# Designing a minibinder against a bacterial STAS domain-containing protein

The target is a STAS domain-containing protein from bacteria.

Target sequence: MKALSYGEITDGGLSVFQSVARLDDDNRLVLTFEGAIRIDNPYRYLSSYLDELARVLPQHPITSTVMDFVKMRFCNSNGFYVIMDIVDAVYNLVPGRVTVRRILDDDWQHETLPILLNLNEEHVAARTTFEDVKET

Starting minibinder: NRAYASKIRRFQELKELVEARIKAVEAAIAASSSDDESLEELEEALERLRENFEQLEEILAAMQ

Predicted structure:
Amino acid sequence: MKALSYGEITDGGLSVFQSVARLDDDNRLVLTFEGAIRIDNPYRYLSSYLDELARVLPQHPITSTVMDFVKMRFCNSNGFYVIMDIVDAVYNLVPGRVTVRRILDDDWQHETLPILLNLNEEHVAARTTFEDVKET
Amino acid sequence: NRAYASKIRRFQELKELVEARIKAVEAAIAASSSDDESLEELEEALERLRENFEQLEEILAAMQ
Repeated sequence: MKALSYGEITDGGLSVFQSVARLDDDNRLVLTFEGAIRIDNPYRYLSSYLDELARVLPQHPITSTVMDFVKMRFCNSNGFYVIMDIVDAVYNLVPGRVTVRRILDDDWQHETLPILLNLNEEHVAARTTFEDVKET
Repeated sequence: NRAYASKIRRFQELKELVEARIKAVEAAIAASSSDDESLEELEEALERLRENFEQLEEILAAMQ
């Protein structure tokens, strides 16, 4: 699995949020979200990650995507904005099926992810499948 | 454009979701006794939800 890009928010020298884009041997993009976005301006840390995704994703013959939210613990509203931009970049630049991994028993994820992903749009919904993970 | 309008709509939907969650937590607090140890957790959750609601209002105002 090859790392394509890496985004990180730090607080007091500690990593509090990460998003990593990886390409596996089957040309599948694996995009992970881990931690918490609690700061007022996540774009201060993540704008270069978004720019790199827009440049790098079209350069690879990606045929499908996994978006993994299983380790995403919290997201404030400014965090929703940056998550929407990351997700929109994938749907706009990468073809194929999108599998979204989420925690089975997390009602907040189940309520927010359809909005963040823009599933009200038919062309997004037609490509998207949820994988519910039991992880406690 | 359409991408921008879609983002406004998604933020409006998130604002409605957060507002509904605020009302649910407020109701849970109102139903709690003064001896309920979960009350502190509910009040912390409410404060975070209200901050998120204010952020959503600011985002939407800036987009419109």

Every structure and effect described here comes from comparing computed models; nothing has been measured.

## The two helices against the target

The predicted outcome for R10I/F11H/V18I, against the starting design, is a large loss. No reliable binding pose emerges. In the starting binder's first helix, Arg10 forms a salt bridge with target Asp88 and hydrogen-bonds to the Leu116 backbone, Phe11 lies against target Phe80, Tyr81 and Met84, and Val18 meets target Trp108. Isoleucine cannot make arginine's polar bonds, but the three mutations cannot be judged separately.

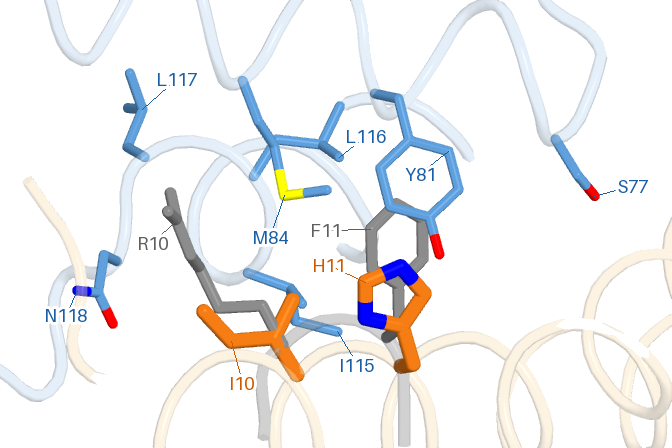
R10I and F11H near target Tyr81, Met84 and Leu116, with old side chains gray, new ones orange and target residues blue. The close-ups each come from a single predicted structure, whose polar contacts are dashed; the text goes by what most predictions agree on, which may be fewer bonds.

The L14F variant is predicted to bind about as tightly as the working design, which remains the starting sequence. Binder Leu14 sits against target Phe80, Thr112 and Ile115. Phenylalanine keeps the first two and trades Ile115 for Ser77 and Trp108, so this largely hydrophobic site seems to accept a bigger side chain without rewarding it.

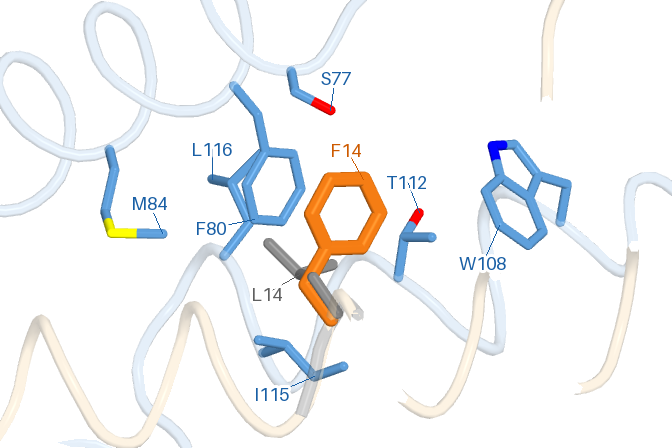
L14F among target Phe80, Trp108, Thr112 and Ile115.

For L56N, the predicted verdict is neutral. On the binder's second helix, Leu56 rests against target Ser77, which asparagine only grazes. That single contact apparently contributes little, and the working design stays as it is.

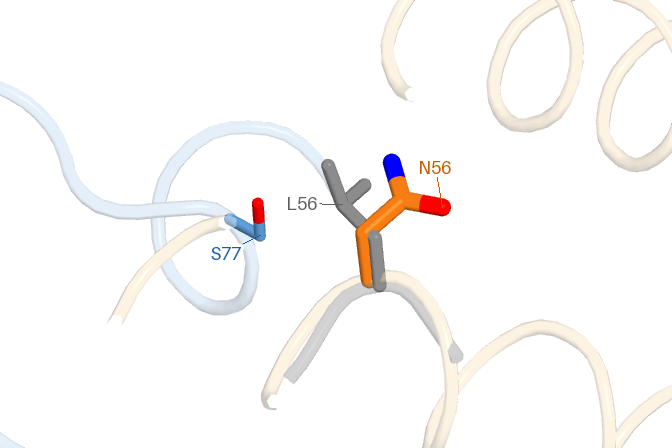
L56N beside target Ser77.

With L17N, predicted binding suffers badly. Leu17, on the binder's first helix, covers target Trp108, Glu111, Thr112, and the variant has no dependable pose. The substitution that was harmless at position 56 probably fails here because a small polar amide cannot replace leucine's broad nonpolar contact.

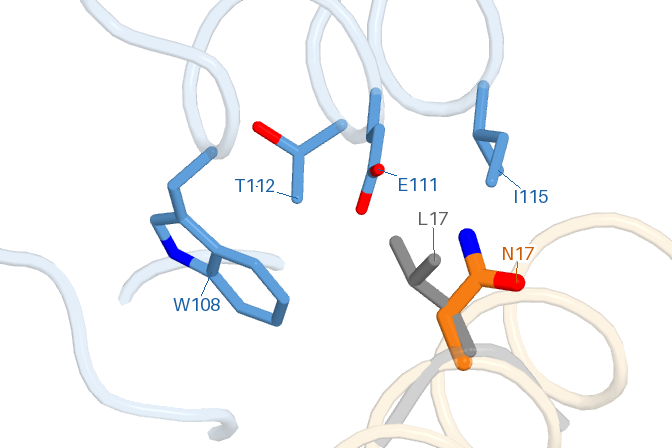
L17N near target Trp108, Glu111 and Thr112, with the variant laid onto the earlier design's pose.

## Around target Arg38 and Trp108

R48D outperforms the working design in the prediction. Arg48, on the binder's second helix, holds a positive charge close to target Arg38. Aspartate forms a salt bridge with that arginine and also touches target Phe74. Turning repulsion into attraction is the likely source of the gain, and R48D is carried forward.

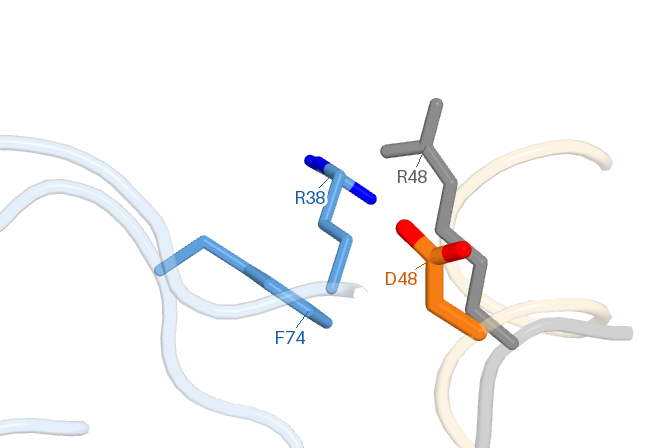
R48D with target Arg38 and Phe74.

Relative to the new working design, L49F leaves the predicted association essentially unchanged. Binder Leu49 has no lasting contact with the target, whereas phenylalanine reaches target Trp108. The aromatic contact is not enough on its own, and the mutation is set aside.

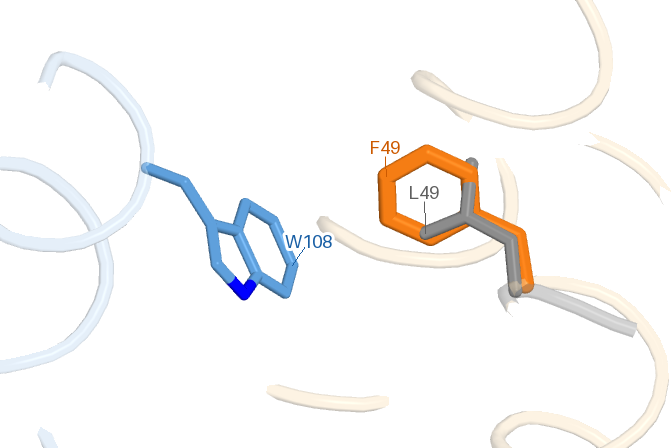
L49F beside target Trp108.

## The charged flank and the Tyr81 surface

The modelled result for K7L/R10Q/R21D is a large loss. Binder Lys7, Arg10 and Arg21 pair with target Asp85, Asp88 and Glu111, respectively. All three salt bridges disappear, Asp21 puts a negative charge near target Glu111, and the binder adopts a different pose. These acidic residues seem to call for positive partners, though no single bridge is tested alone.

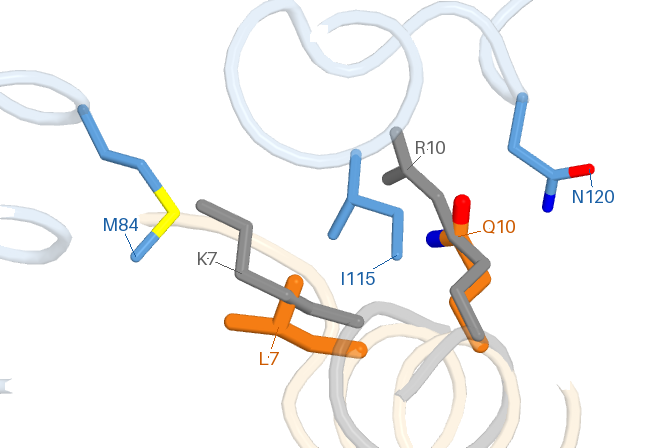
K7L and R10Q with target Met84, Ile115 and Asn120, with the old binder laid onto the new pose.

The F11L/I59K/M63Y variant is expected to bind less tightly than the working design. Binder Leu11 keeps phenylalanine's contacts with target Tyr81 and Met84. On the second helix, Lys59 gives up isoleucine's contact with target Ser77 but hydrogen-bonds to Asn78, while Tyr63 hydrogen-bonds to target Tyr81. Several hydrogen bonds vanish elsewhere, which may outweigh the new ones.

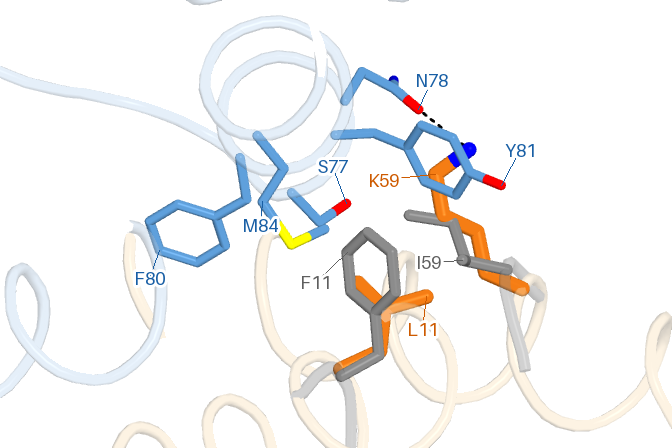
F11L and I59K near target Ser77, Asn78, Tyr81 and Met84.

For E26K, the computed verdict is neutral. Neither residue at this position on the binder's first helix engages the target, so the charge reversal presumably has nothing to act on. It is not kept.

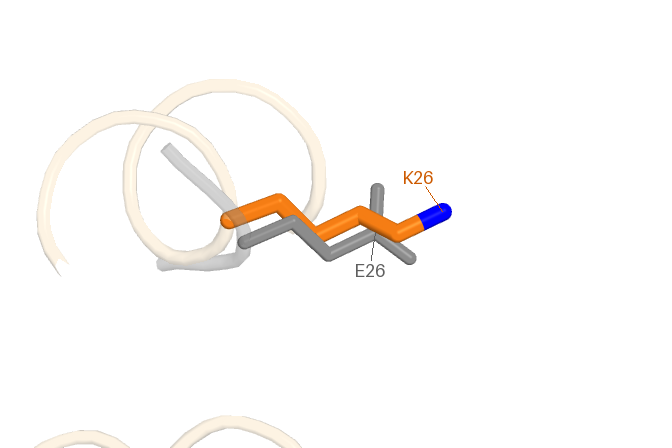
E26K, with no target residue close enough to draw.

With Q55N, predicted binding suffers. Gln55, on the binder's second helix, lies against target Asn76 and Ser77 and hydrogen-bonds to the backbone of Ser77 and Asn78. Asparagine offers the same amide on a chain one methylene shorter, and merely brushes Ser77. Binder Asp48 also loses its salt bridge, suggesting that glutamine's reach helps seat the whole helix.

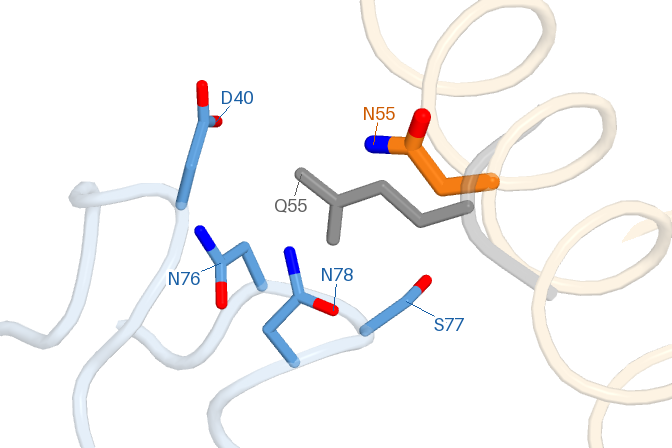
Q55N near target Asn76, Ser77 and Asn78.

F11L alone matches the working design in the prediction and is not adopted. Leucine still meets target Tyr81 and Met84, so binder position 11 does not appear to need an aromatic ring. This points to I59K, M63Y or the combination as the cause of the earlier F11L/I59K/M63Y loss.

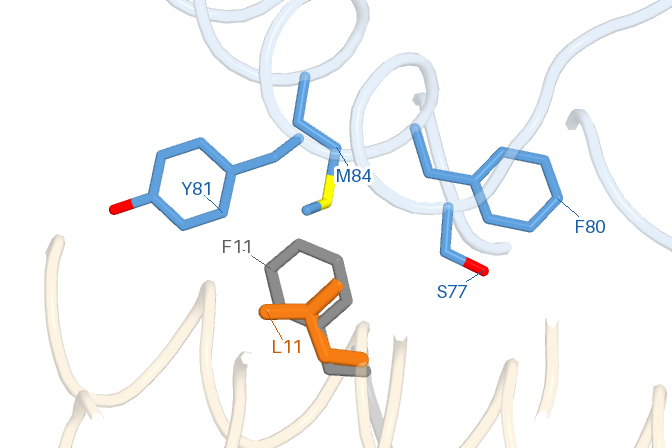
F11L against target Tyr81 and Met84.

## The Phe80 patch and the periphery

Relative to the working design, N1S/L49F/N52M strengthens the predicted association. Binder position 1 stays clear of the target, and Phe49 again reaches target Trp108. Binder Met52 gives up asparagine's side-chain hydrogen bond to the target Ser77 backbone, but keeps the contact with Asn76 and adds Phe74 and Phe80. A flexible nonpolar chain suits those rings. Since L49F alone was neutral, N52M is the likeliest contributor, although it is never isolated. All three mutations enter the working design.

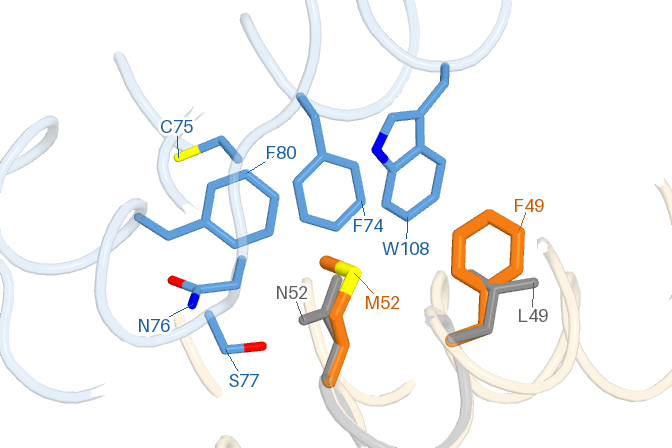
N52M and L49F with target Phe74, Asn76, Phe80 and Trp108.

The predicted outcome for F11L/L14D/L56V is a large loss. The variant finds no credible pose. F11L was tolerated alone, as was another substitution at binder position 56, so suspicion falls on Asp14. It would put a charge where leucine meets target Phe80 and Ile115, a costly place to strip water from a carboxylate.

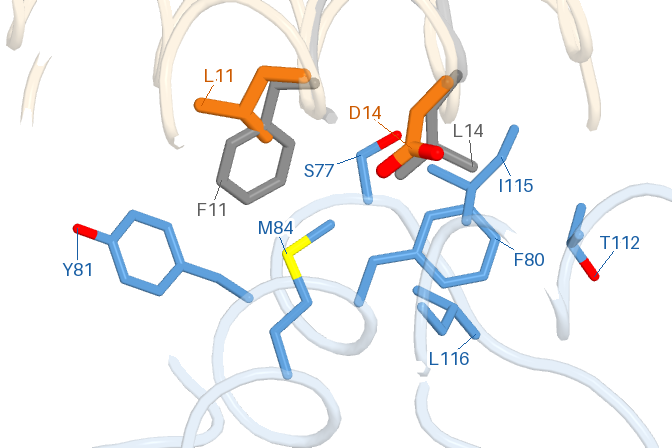
L14D and F11L near target Phe80, Tyr81, Met84 and Ile115, with the variant laid onto the earlier design's pose.

The R10Q/L14V/M63Q complex is predicted to be weaker than that of the working design. Binder Gln10 keeps much of arginine's packing but loses the salt bridge to target Asp88 and the hydrogen bond to the Leu116 backbone. The smaller Val14 no longer reaches target Thr112, and position 63 skims target Tyr81 as before. Either of the first two mutations could explain the decline.

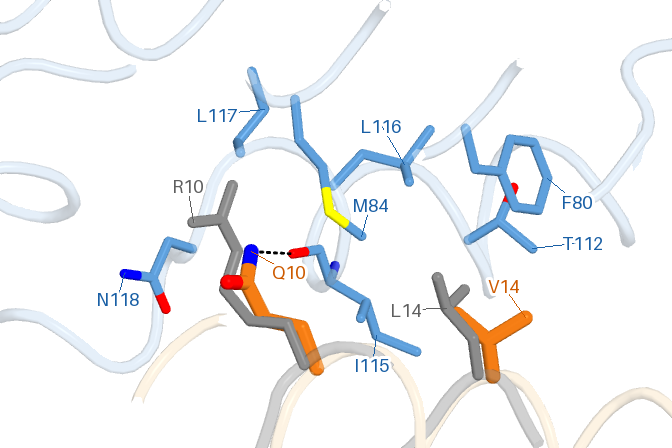
R10Q and L14V near target Phe80, Thr112, Ile115 and Leu116.

For E26K, now on the updated working design, the predicted verdict is neutral again. Binder position 26 still makes no persistent target contact, and glutamate stays.

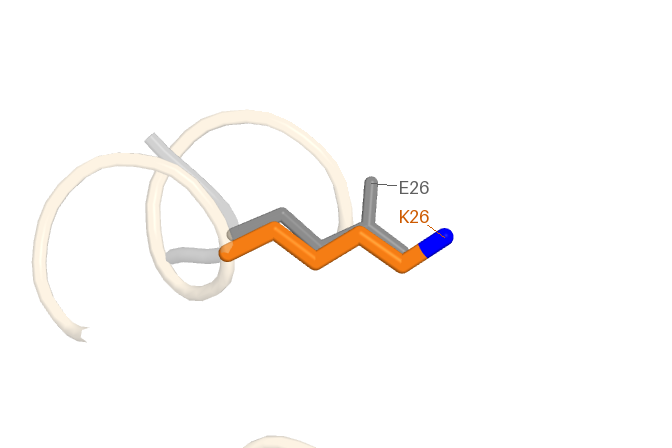
E26K, with no target residue near enough to be shown.

With L14E/L56K/I59T, predicted binding suffers severely, and no trustworthy pose remains. Binder Leu14 had covered target Phe80, Thr112 and Ile115, while Leu56 and Ile59 met target Ser77, and Ile59 also Tyr81. All three become polar or charged. The result resembles the L14D variant and fits an intolerance of acids at position 14, without isolating it.

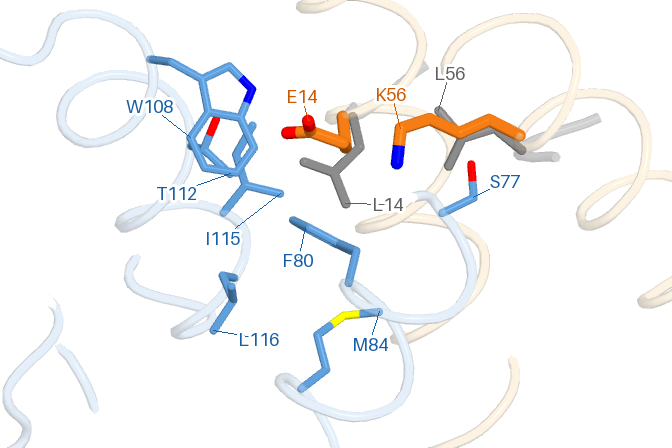
L14E and L56K near target Ser77, Phe80, Thr112 and Ile115, shown in close-up.

E44K is computed to match the working design and is left out. Position 44, on the binder's second helix, has no steady partner on the target with either charge. Reversing a charge seems to matter only where it faces a charged target residue, as at position 48.

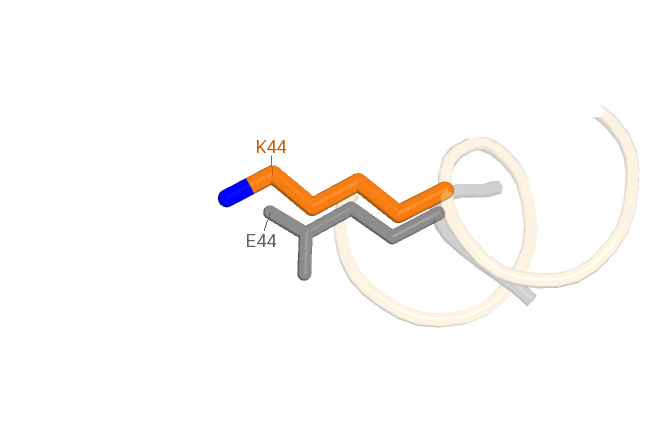
E44K, with no target residue close enough to draw.

Relative to the working design, L14I/F49Y/I59M weakens the predicted association. Binder Ile14, like valine, loses target Thr112. Tyr49 keeps target Trp108, and Met59 adds target Asn78 to its neighbors. Elsewhere, binder Arg10 and Gln55 each lose a hydrogen bond to the target backbone. A β-branched residue may fit position 14 poorly, but the contacts do not single out one mutation.

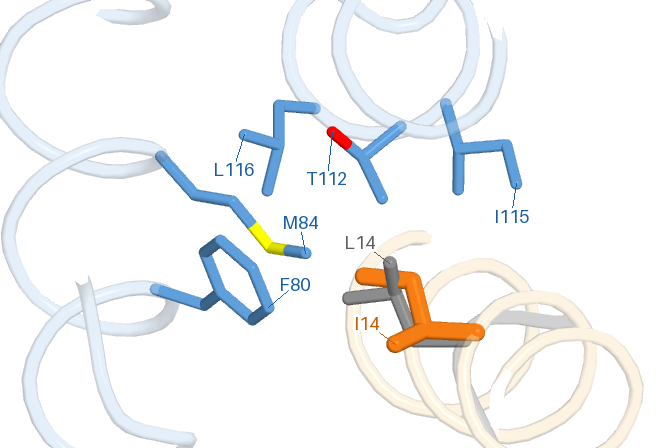
L14I among target Phe80, Thr112 and Ile115.

## What the target asks of a binder

The best design overall carries N1S/R48D/L49F/N52M. It is predicted to bind far better than the starting design, with a confidently modelled interface.

Final minibinder: SRAYASKIRRFQELKELVEARIKAVEAAIAASSSDDESLEELEEALEDFREMFEQLEEILAAMQ

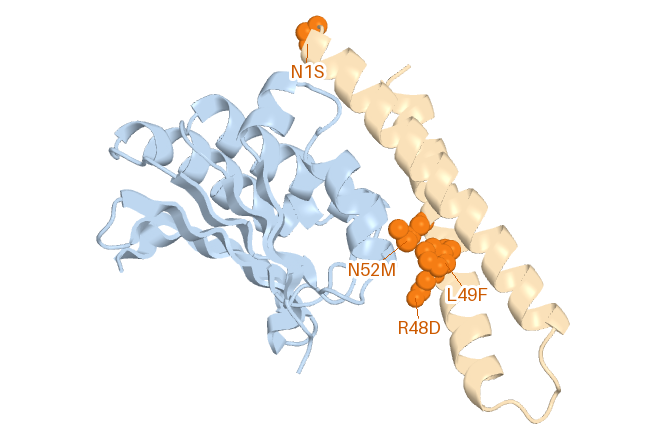
The final complex, with the target pale blue, the binder pale orange and side chains that differ from the start as orange spheres.

On the binder's first helix, the predictions favor a nonpolar stripe across target Tyr81, Met84, Phe80, Ile115 and Trp108. Leucine or phenylalanine serves at positions 11 and 14, and Leu17 has the clearest individual support. Alongside that stripe, they favor keeping Lys7, Arg10 and Arg21 opposite target Asp85, Asp88 and Glu111, although that evidence comes from combined mutations.

On the second helix, they favor aspartate at 48 facing target Arg38, and glutamine at 55 to reach the target backbone at Ser77 and Asn78. Methionine at 52 probably helps by meeting target Phe74 and Phe80, with Phe49 nearby at Trp108. Ile59 is worth retaining, since every variant replacing it fares worse, always alongside other mutations. Binder positions 26 and 44 tolerate lysine, and 56 tolerates asparagine.

The predictions argue against asparagine at binder position 17, a shorter amide at 55 and a positive charge facing target Arg38. More tentatively, they disfavor acidic or β-branched residues at 14 and removing the first helix's positive charges.